# A nanobody against a DUF3572 domain-containing protein

The target was a DUF3572 domain-containing protein: MNQELADITALQAVAYLLSDEKRISWLLGETGLSSDELRLSPDNPDILAGILDFLLAHEEILIDFCACNELDPNLLQQIRPFFPGAYQEFHTP

The starting nanobody, numbered sequentially along its chain, was: EVQLVESGGGLVQAGESLRLSCAASGSVSEIVSEGWYRQPPGKQREGVAAILSDGSTSYAESVKGRFAISKANAKNTVYLQMNSLRPEDTAVYYCKVISRRGLYWGQGTQVTVSS

Backbone model:
């Protein structure tokens, strides 16, 4: 597992969410992410982290995303540490 | 793979307009978002405008009301109409595409606005 694979996987999640207006609305409402930042700078690591947290919190969408992209559902848990985490990144290991 | 070719940059006077074009080729059916970033001299690259596959658009606050993004799906081309240009709009403008396979950038086109 490395940063490059994590980045690719996170961008696949961005594309998955951006293709469906209902998913975008649900993501924005639950995470508090900025709609403009999501659409203008989706490769921002803070945006990617929020998207991963959203998917990890919703098993139905997580499984569908992974099926659409031929990914192991456990992969997202493995890549999450490569991105900023508000609660974890403030308390160094 | 998606290939991006930008055009339309140049030197203009403040208050004038330019239209940038970005033609996409390759795996274009997987594109979910198209847009523009810019890099002002000595500054970080910043998002300018984006258009999603459903036609919805977003703009940076500094360009709202002056810039308009549109796309011609039959030509796989996205446009950025830049009106009422200001010296602070001076930057290299990059076309950006997000597909299910990754993020793609164009080579950049210089826009220079003199006062």
């Amino acid at each position: 597992m490395n940063q490059e694979l994590a980045d690719i996987t996170a961008l696949q999640a961005v594309a998955y969410l951006l293709s469906d207006e209902k998913r975008i609305s649900w993501l924005l409402g639950e995470t508090g992410l900025s709609s403009d930042e999501l659409r203008l700078s989706p490769d921002n690591p803070d945006i990617l982290a929020g998207i991963l947290d959203f998917l990890l919190a919703h098993e139905e969408i997580l499984i569908d995303f992974c099926a659409c992209n031929e990914l192991d559902p456990n992969l997202l848990q493995q890549i999450r540490p490569f991105f900023p985490g508000a609660y974890q990144e403030f308390h160094t290991p | 793979e998606v290939q991006l070719v930008e055009s339309g940059g140049g030197l203009v006077q403040a208050g004038e307009s330019l239209r940038l074009s970005c033609a996409a080729s390759g795996s274009v059916s997987e594109i979910v978002s198209e847009g523009w970033y810019r890099q002002p001299p000595g500054k970080q690259r910043e998002g300018v405008a984006a258009i999603l596959s459903d036609g919805s658009t977003s703009y940076a606050e500094s360009v709202k009301g002056r810039f308009a993004i549109s796309k011609a799906n039959a030509k796989n081309t996205v446009y950025l109409q830049m009106n009422s240009l200001r010296p602070e709009d001076t930057a290299v403008y990059y076309c950006k595409v997000i597909s299910r396979r990754g993020l793609y950038w164009g080579q950049g086109t210089q826009v220079t606005v003199s006062s």

All structures and binding changes described here were computed from models of the interface, not measured.

## The CDR3 and CDR2 loops

The first step was I98L in the binder's CDR3, where Ile98 lay against the target's Pro42. Set against the starting design, the variant was predicted to bind more tightly, and it was kept. Leu98 rested instead on Leu11, Val14 and Ala15 of a target helix. Neighbouring binder residues gained packing, although Lys96 lost a hydrogen bond to the target backbone. Leucine branches farther from the main chain than isoleucine, which probably suited this nonpolar patch.

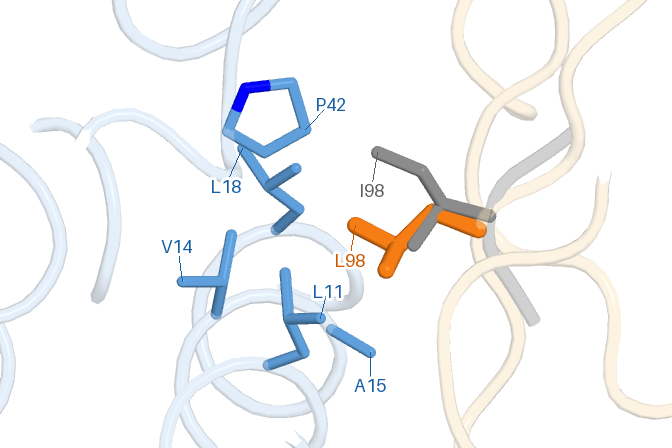
I98L, with the old side chain in gray, the new one in orange, and target Leu11, Val14, Ala15, Leu18 and Pro42 in blue. Only one of the repeated predictions is pictured each time, with dashes for its possible hydrogen bonds; only those that persist from model to model count as bonds in the text.

Next came L52F/D54G/L103Y. In CDR2, Leu52 touched target Arg39 and Asp54 sat near the like charge of target Glu21; in CDR3, Leu103 met target Leu11 and Asp43. The computed call was far worse than the best design so far. The variant could not be placed reliably on the target, so the loss could not be traced to any one substitution.

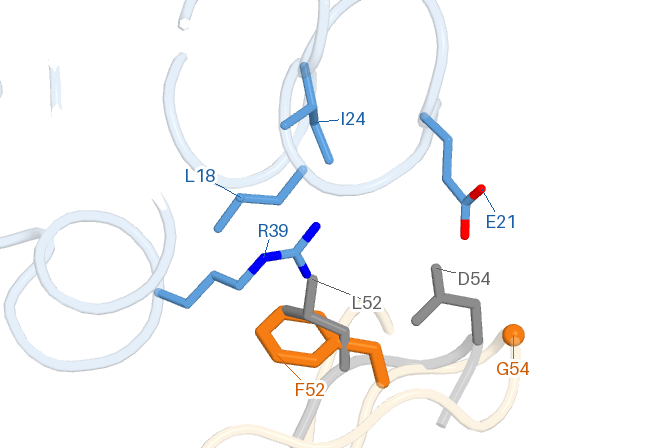
L52F and D54G with target Leu18, Glu21, Ile24 and Arg39.

L52F/L98E again replaced the leucine beside target Arg39, along with the one on target Leu11, Val14 and Ala15. The predicted outcome, relative to the best design so far, was a large loss. No dependable binding geometry emerged. Burying a carboxylate in a nonpolar patch is usually costly, but Phe52, shared with the preceding step, may also have been responsible.

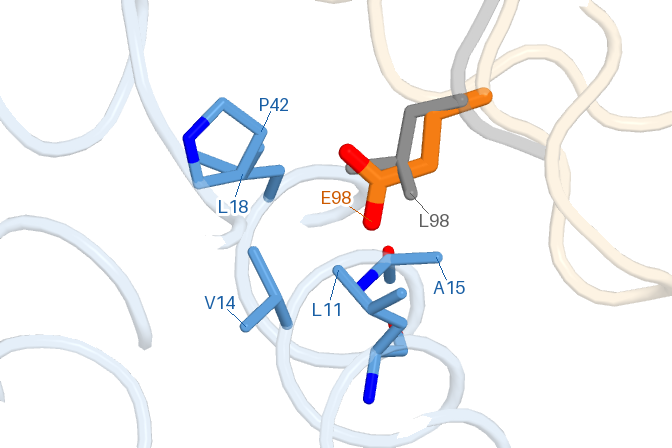
L98E, laid onto the earlier design's pose, with target Leu11, Val14, Ala15, Leu18 and Pro42.

## Around the target's Arg39

S33L changed a CDR1 serine that only grazed target Arg39. Modelled engagement improved on the best design so far, and the substitution was carried forward with I98L. Leu33 reached target Leu18, Arg39 and Pro42, apparently filling space that serine had left open. Although charged at its tip, arginine offers a hydrocarbon stem for such packing.

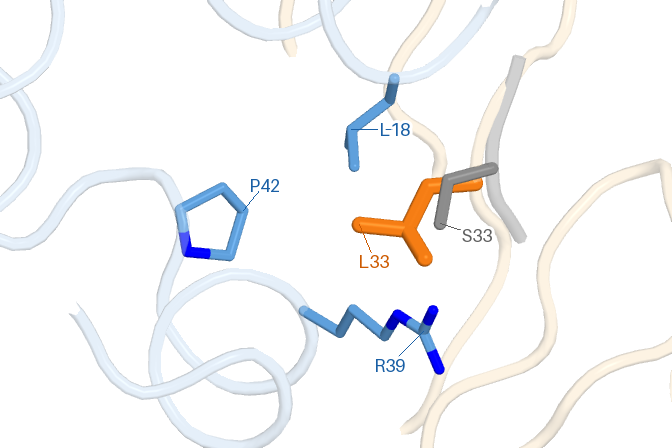
S33L with target Leu18, Arg39 and Pro42.

S58M replaced a CDR2 serine that hydrogen-bonded to target Asp36 and nestled against Asp36, Arg39 and Leu40. Against the best design so far, this variant was expected to bind more weakly. Met58 kept the contacts with Arg39 and Leu40 but not Asp36, and the binder's Leu33 and Leu52 came away from target Leu18. The site seemed to suit a small hydrogen-bond donor.

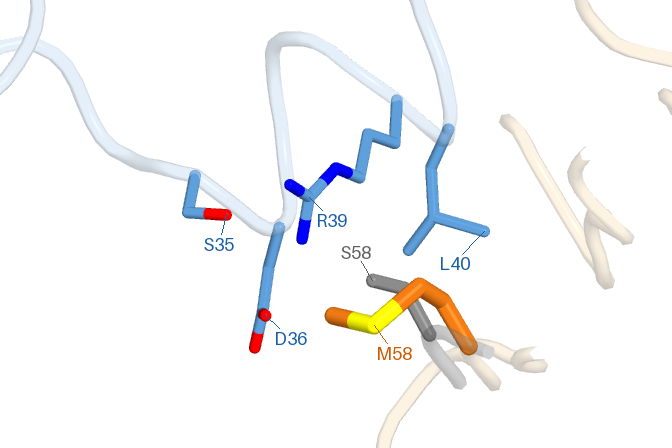
S58M with target Ser35, Asp36, Arg39 and Leu40.

Also in CDR2, S56D altered a serine in marginal contact with target Arg39. The predicted call was no real difference from the best design so far, and Ser56 stayed. Asp56 did form a salt bridge with Arg39, but the cost of taking water from both charges may have cancelled its benefit.

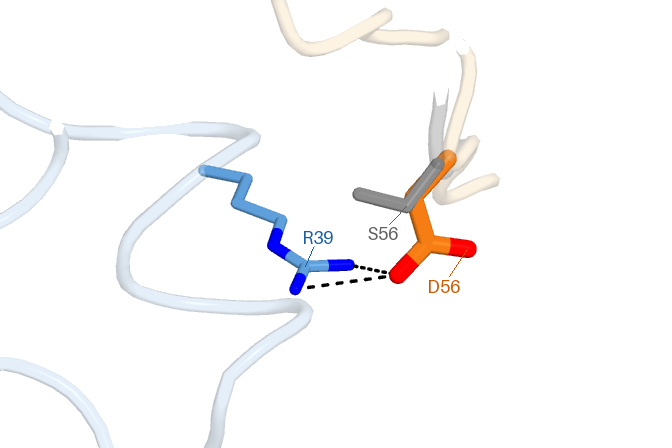
S56D with target Arg39.

## The target's stretch from Arg39 to Asp43

L103D replaced the CDR3 leucine that lay on target Asp43. With the best design so far as the reference, the computed outcome was a loss. Asp103 merely brushed target Leu11, and the binder's Leu98 lost contact with target Val14. Reduced packing was a likely cause, perhaps joined by repulsion from Asp43.

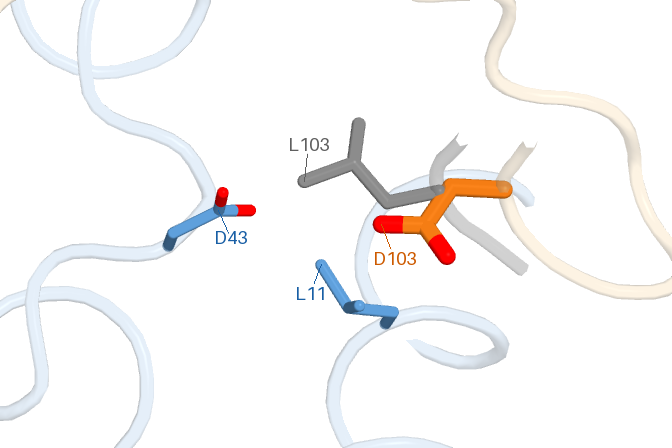
L103D with target Leu11 and Asp43.

L103T exchanged the same leucine, on target Asp43, for threonine. Predicted engagement fell far below that of the best design so far. Thr103 likewise left Asp43 and scarcely reached target Leu11. Since an uncharged residue also suffered, leucine's length and nonpolar surface probably mattered, though the contacts did not explain why threonine fared worse than aspartate.

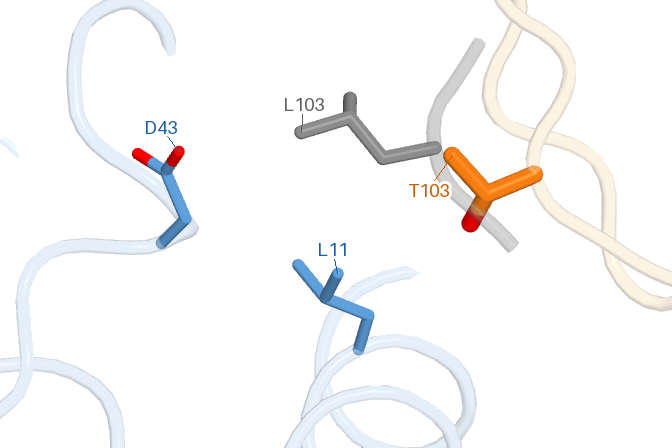
L103T with target Leu11 and Asp43.

L33W enlarged the CDR1 residue lying among target Leu18, Arg39 and Pro42. Compared with the best design so far, the variant was modelled as a weaker binder. Trp33 touched Leu18 and Pro42 and hydrogen-bonded to the Arg39 backbone, but the binder's Ala50 and Leu52 lost packing, and Ser58 lost its bond to target Asp36. Where serine had seemed too small, tryptophan probably crowded its neighbours.

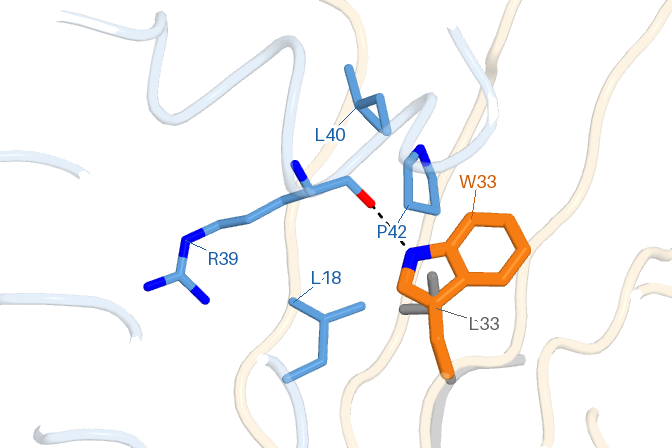
L33W with target Leu18, Arg39, Leu40 and Pro42.

S56N returned to the binder serine at the fringe of target Arg39. The computed call was a tie with the best design so far, which remained I98L/S33L. Asn56 made similarly faint contact, suggesting that this position was indifferent among small polar residues.

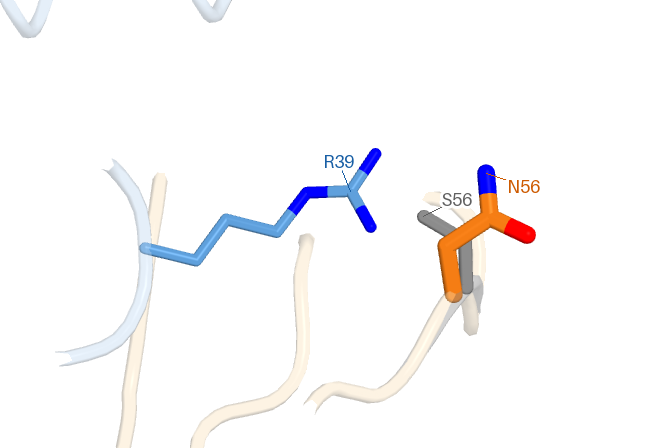
S56N with target Arg39.

## The middle of CDR3

S99E changed a binder serine that only skimmed target Ala15. The predicted outcome against the best design so far was a wash, and the substitution was not kept. Glu99 hardly touched Ala15 either, and contacts gained and lost elsewhere may have balanced.

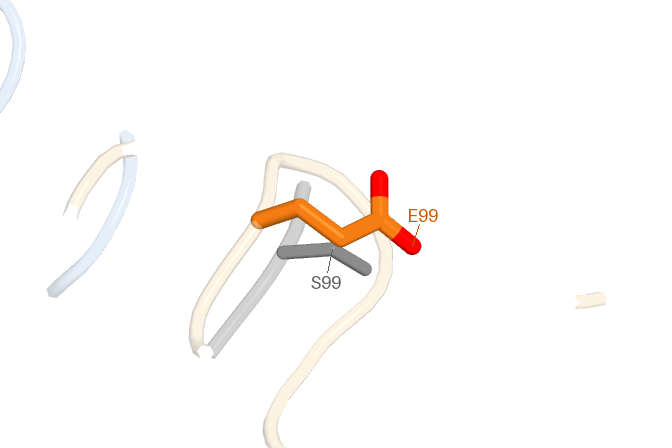
S99E, with no target residue near enough to be drawn.

S99T/G102N altered that serine by target Ala15 together with a glycine that had no lasting target contact. Computed engagement rose above that of the best design so far, and both substitutions were retained. Thr99 remained marginal and Asn102 lightly touched target Ile8 and Leu11, while the backbone of binder Arg101 gained a hydrogen bond to target Gln12. Both replacements restrict backbone freedom and may have steadied the loop, but neither was tested alone.

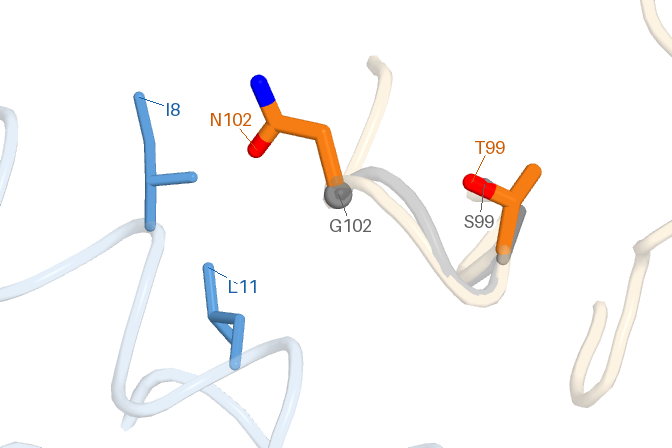
G102N and S99T with target Ile8 and Leu11.

## CDR2 and the bases of the other loops

L52E put an acid in place of the binder leucine then touching target Leu18 and Arg39. The variant and the best design so far were predicted to bind about equally, so Leu52 stayed at this step. Glu52 gave up Leu18 but lay along Arg39 and formed a salt bridge with it. Hydrogen bonds also appeared from binder Ser58 to Arg39 and from binder Arg100 to target Ser19. Polar gains apparently offset the lost nonpolar contact.

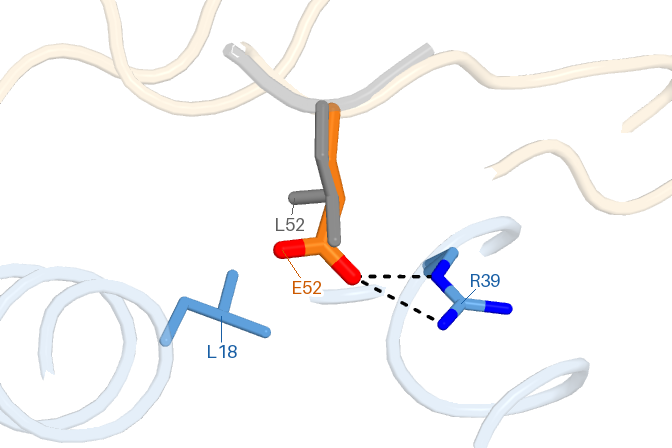
L52E with target Leu18 and Arg39.

E34M/L52E/K96V combined the same substitution with two others. Glu34 in CDR1 had no stable target partner, while Lys96 in CDR3 hydrogen-bonded to the backbone of target Arg39 and Leu40. The modelled call was better than the best design so far, and all three were adopted. Glu52 again paired with Arg39, and framework Tyr37 gained packing against Leu40, but neither Met34 nor Val96 held a target contact. Because L52E alone had been neutral, the gain probably required one or both of the other substitutions, perhaps acting through the nanobody's own packing.

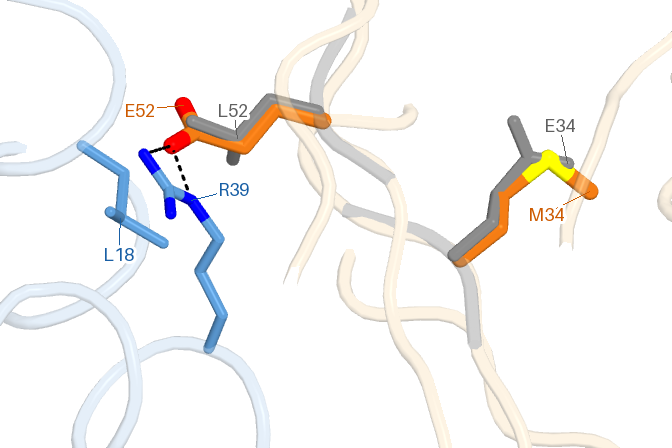
L52E and E34M with target Leu18 and Arg39.

## CDR3 along the target helix

L98V shortened the binder side chain resting on target Leu11, Val14 and Ala15. Relative to the best design so far, the expected outcome was a large loss. Val98 yielded no reliable model of the complex. Like isoleucine, valine branches next to the backbone, and it is smaller still, so leucine's shape and reach seemed important here.

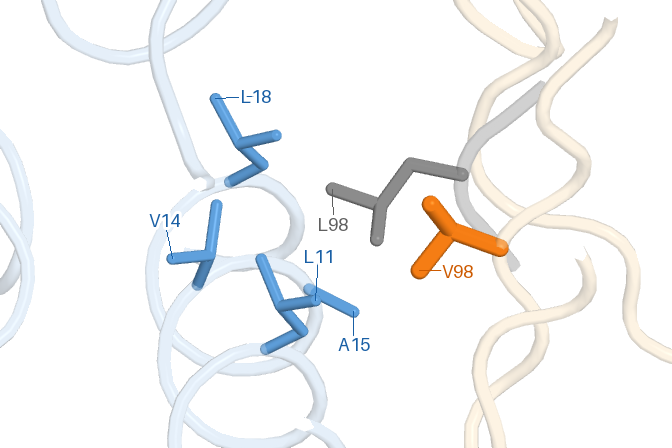
L98V with target Leu11, Val14, Ala15 and Leu18.

T99E/R100L/N102V replaced a threonine grazing target Ala15, an arginine hydrogen-bonded to target Ser19 and an asparagine by then settled against target Ile8. Predicted engagement was greatly reduced from that of the best design so far. Glu99 and Val102 held no contacts, and Leu100 only brushed Ala15. Binder Arg101 also lost its backbone bond to target Gln12, and Leu98 left target Val14. The loop had probably shifted, though no single substitution could be blamed.

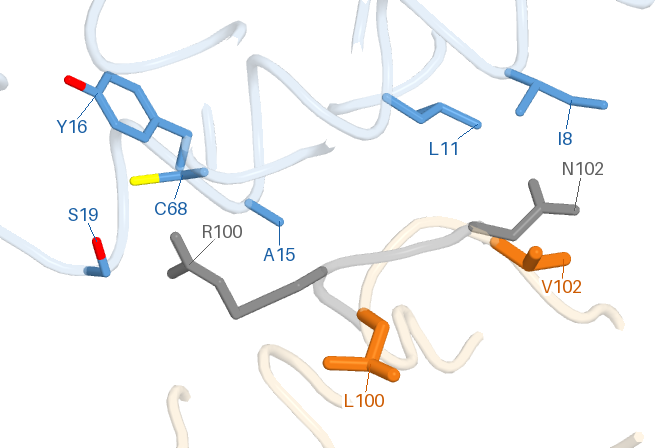
R100L and N102V with target Ile8, Leu11, Ala15, Tyr16, Ser19 and Cys68.

T99G/R101Q changed the threonine near target Ala15 and the arginine whose backbone bonded to target Gln12. Against the best design so far, the variant was predicted to bind far more weakly. Gly99 stayed marginal, Gln101 only skimmed target Ile8 and Gln12, and binder Leu103 lost target Leu11. Since glutamine offers the same backbone groups as arginine, the missing bond suggested an altered loop shape, which either substitution could have caused.

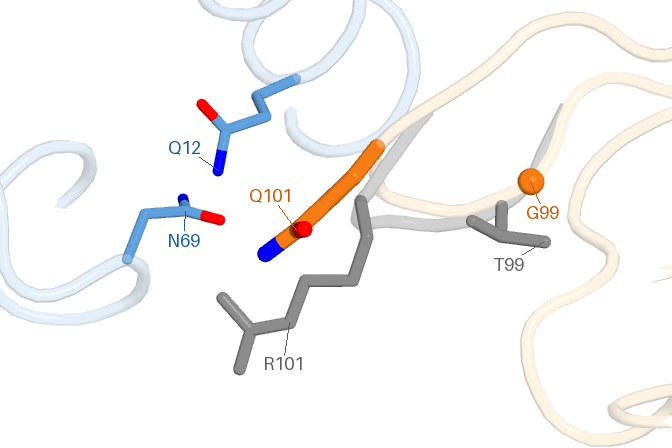
R101Q and T99G with target Gln12 and Asn69.

## The interface as a whole

The best design overall carried S33L/E34M/L52E/K96V/I98L/S99T/G102N. Its interface was modelled with confidence, and it was predicted to bind far better than the starting nanobody.

Its sequence was: EVQLVESGGGLVQAGESLRLSCAASGSVSEIVLMGWYRQPPGKQREGVAAIESDGSTSYAESVKGRFAISKANAKNTVYLQMNSLRPEDTAVYYCVVLTRRNLYWGQGTQVTVSS

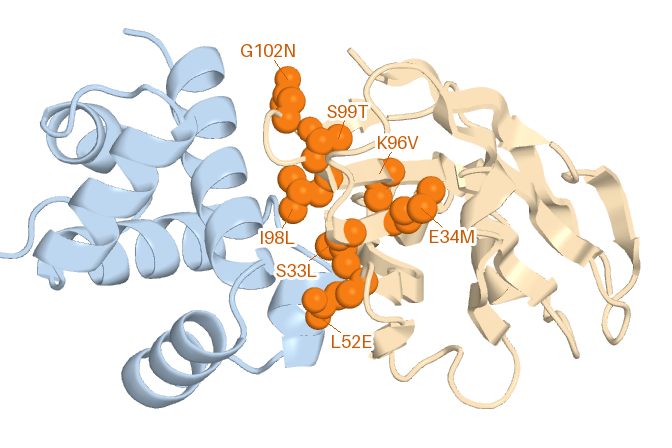
The final complex, with the target in pale blue, the binder in pale orange and side chains differing from the start as orange spheres.

The predictions favored leucine at three binder positions: 98 against target Leu11, Val14 and Ala15; 103 against target Leu11 and Asp43; and 33 beside target Arg39. They favored a small hydrogen-bonding serine at 58, facing target Asp36 and Arg39, while the binder's Tyr37, never varied, bonded to target Leu40 and Asp43. Position 52 accepted leucine or glutamate, and single polar substitutions at 56 and 99 made little difference. Met34 and Val96 were favored as a group with Glu52, and Thr99 as a pair with Asn102, in a CDR3 whose Arg100 and Arg101 bonded to target Ser19 and Gln12.

The predictions disfavored valine at 98, short polar residues at 103, tryptophan at 33 and methionine at 58, as well as both combinations containing Phe52 and those that loosened CDR3's hold on the helix. Overall, they rewarded nonpolar side chains of fitting size and shape, whereas a new salt bridge to target Arg39 was not enough by itself.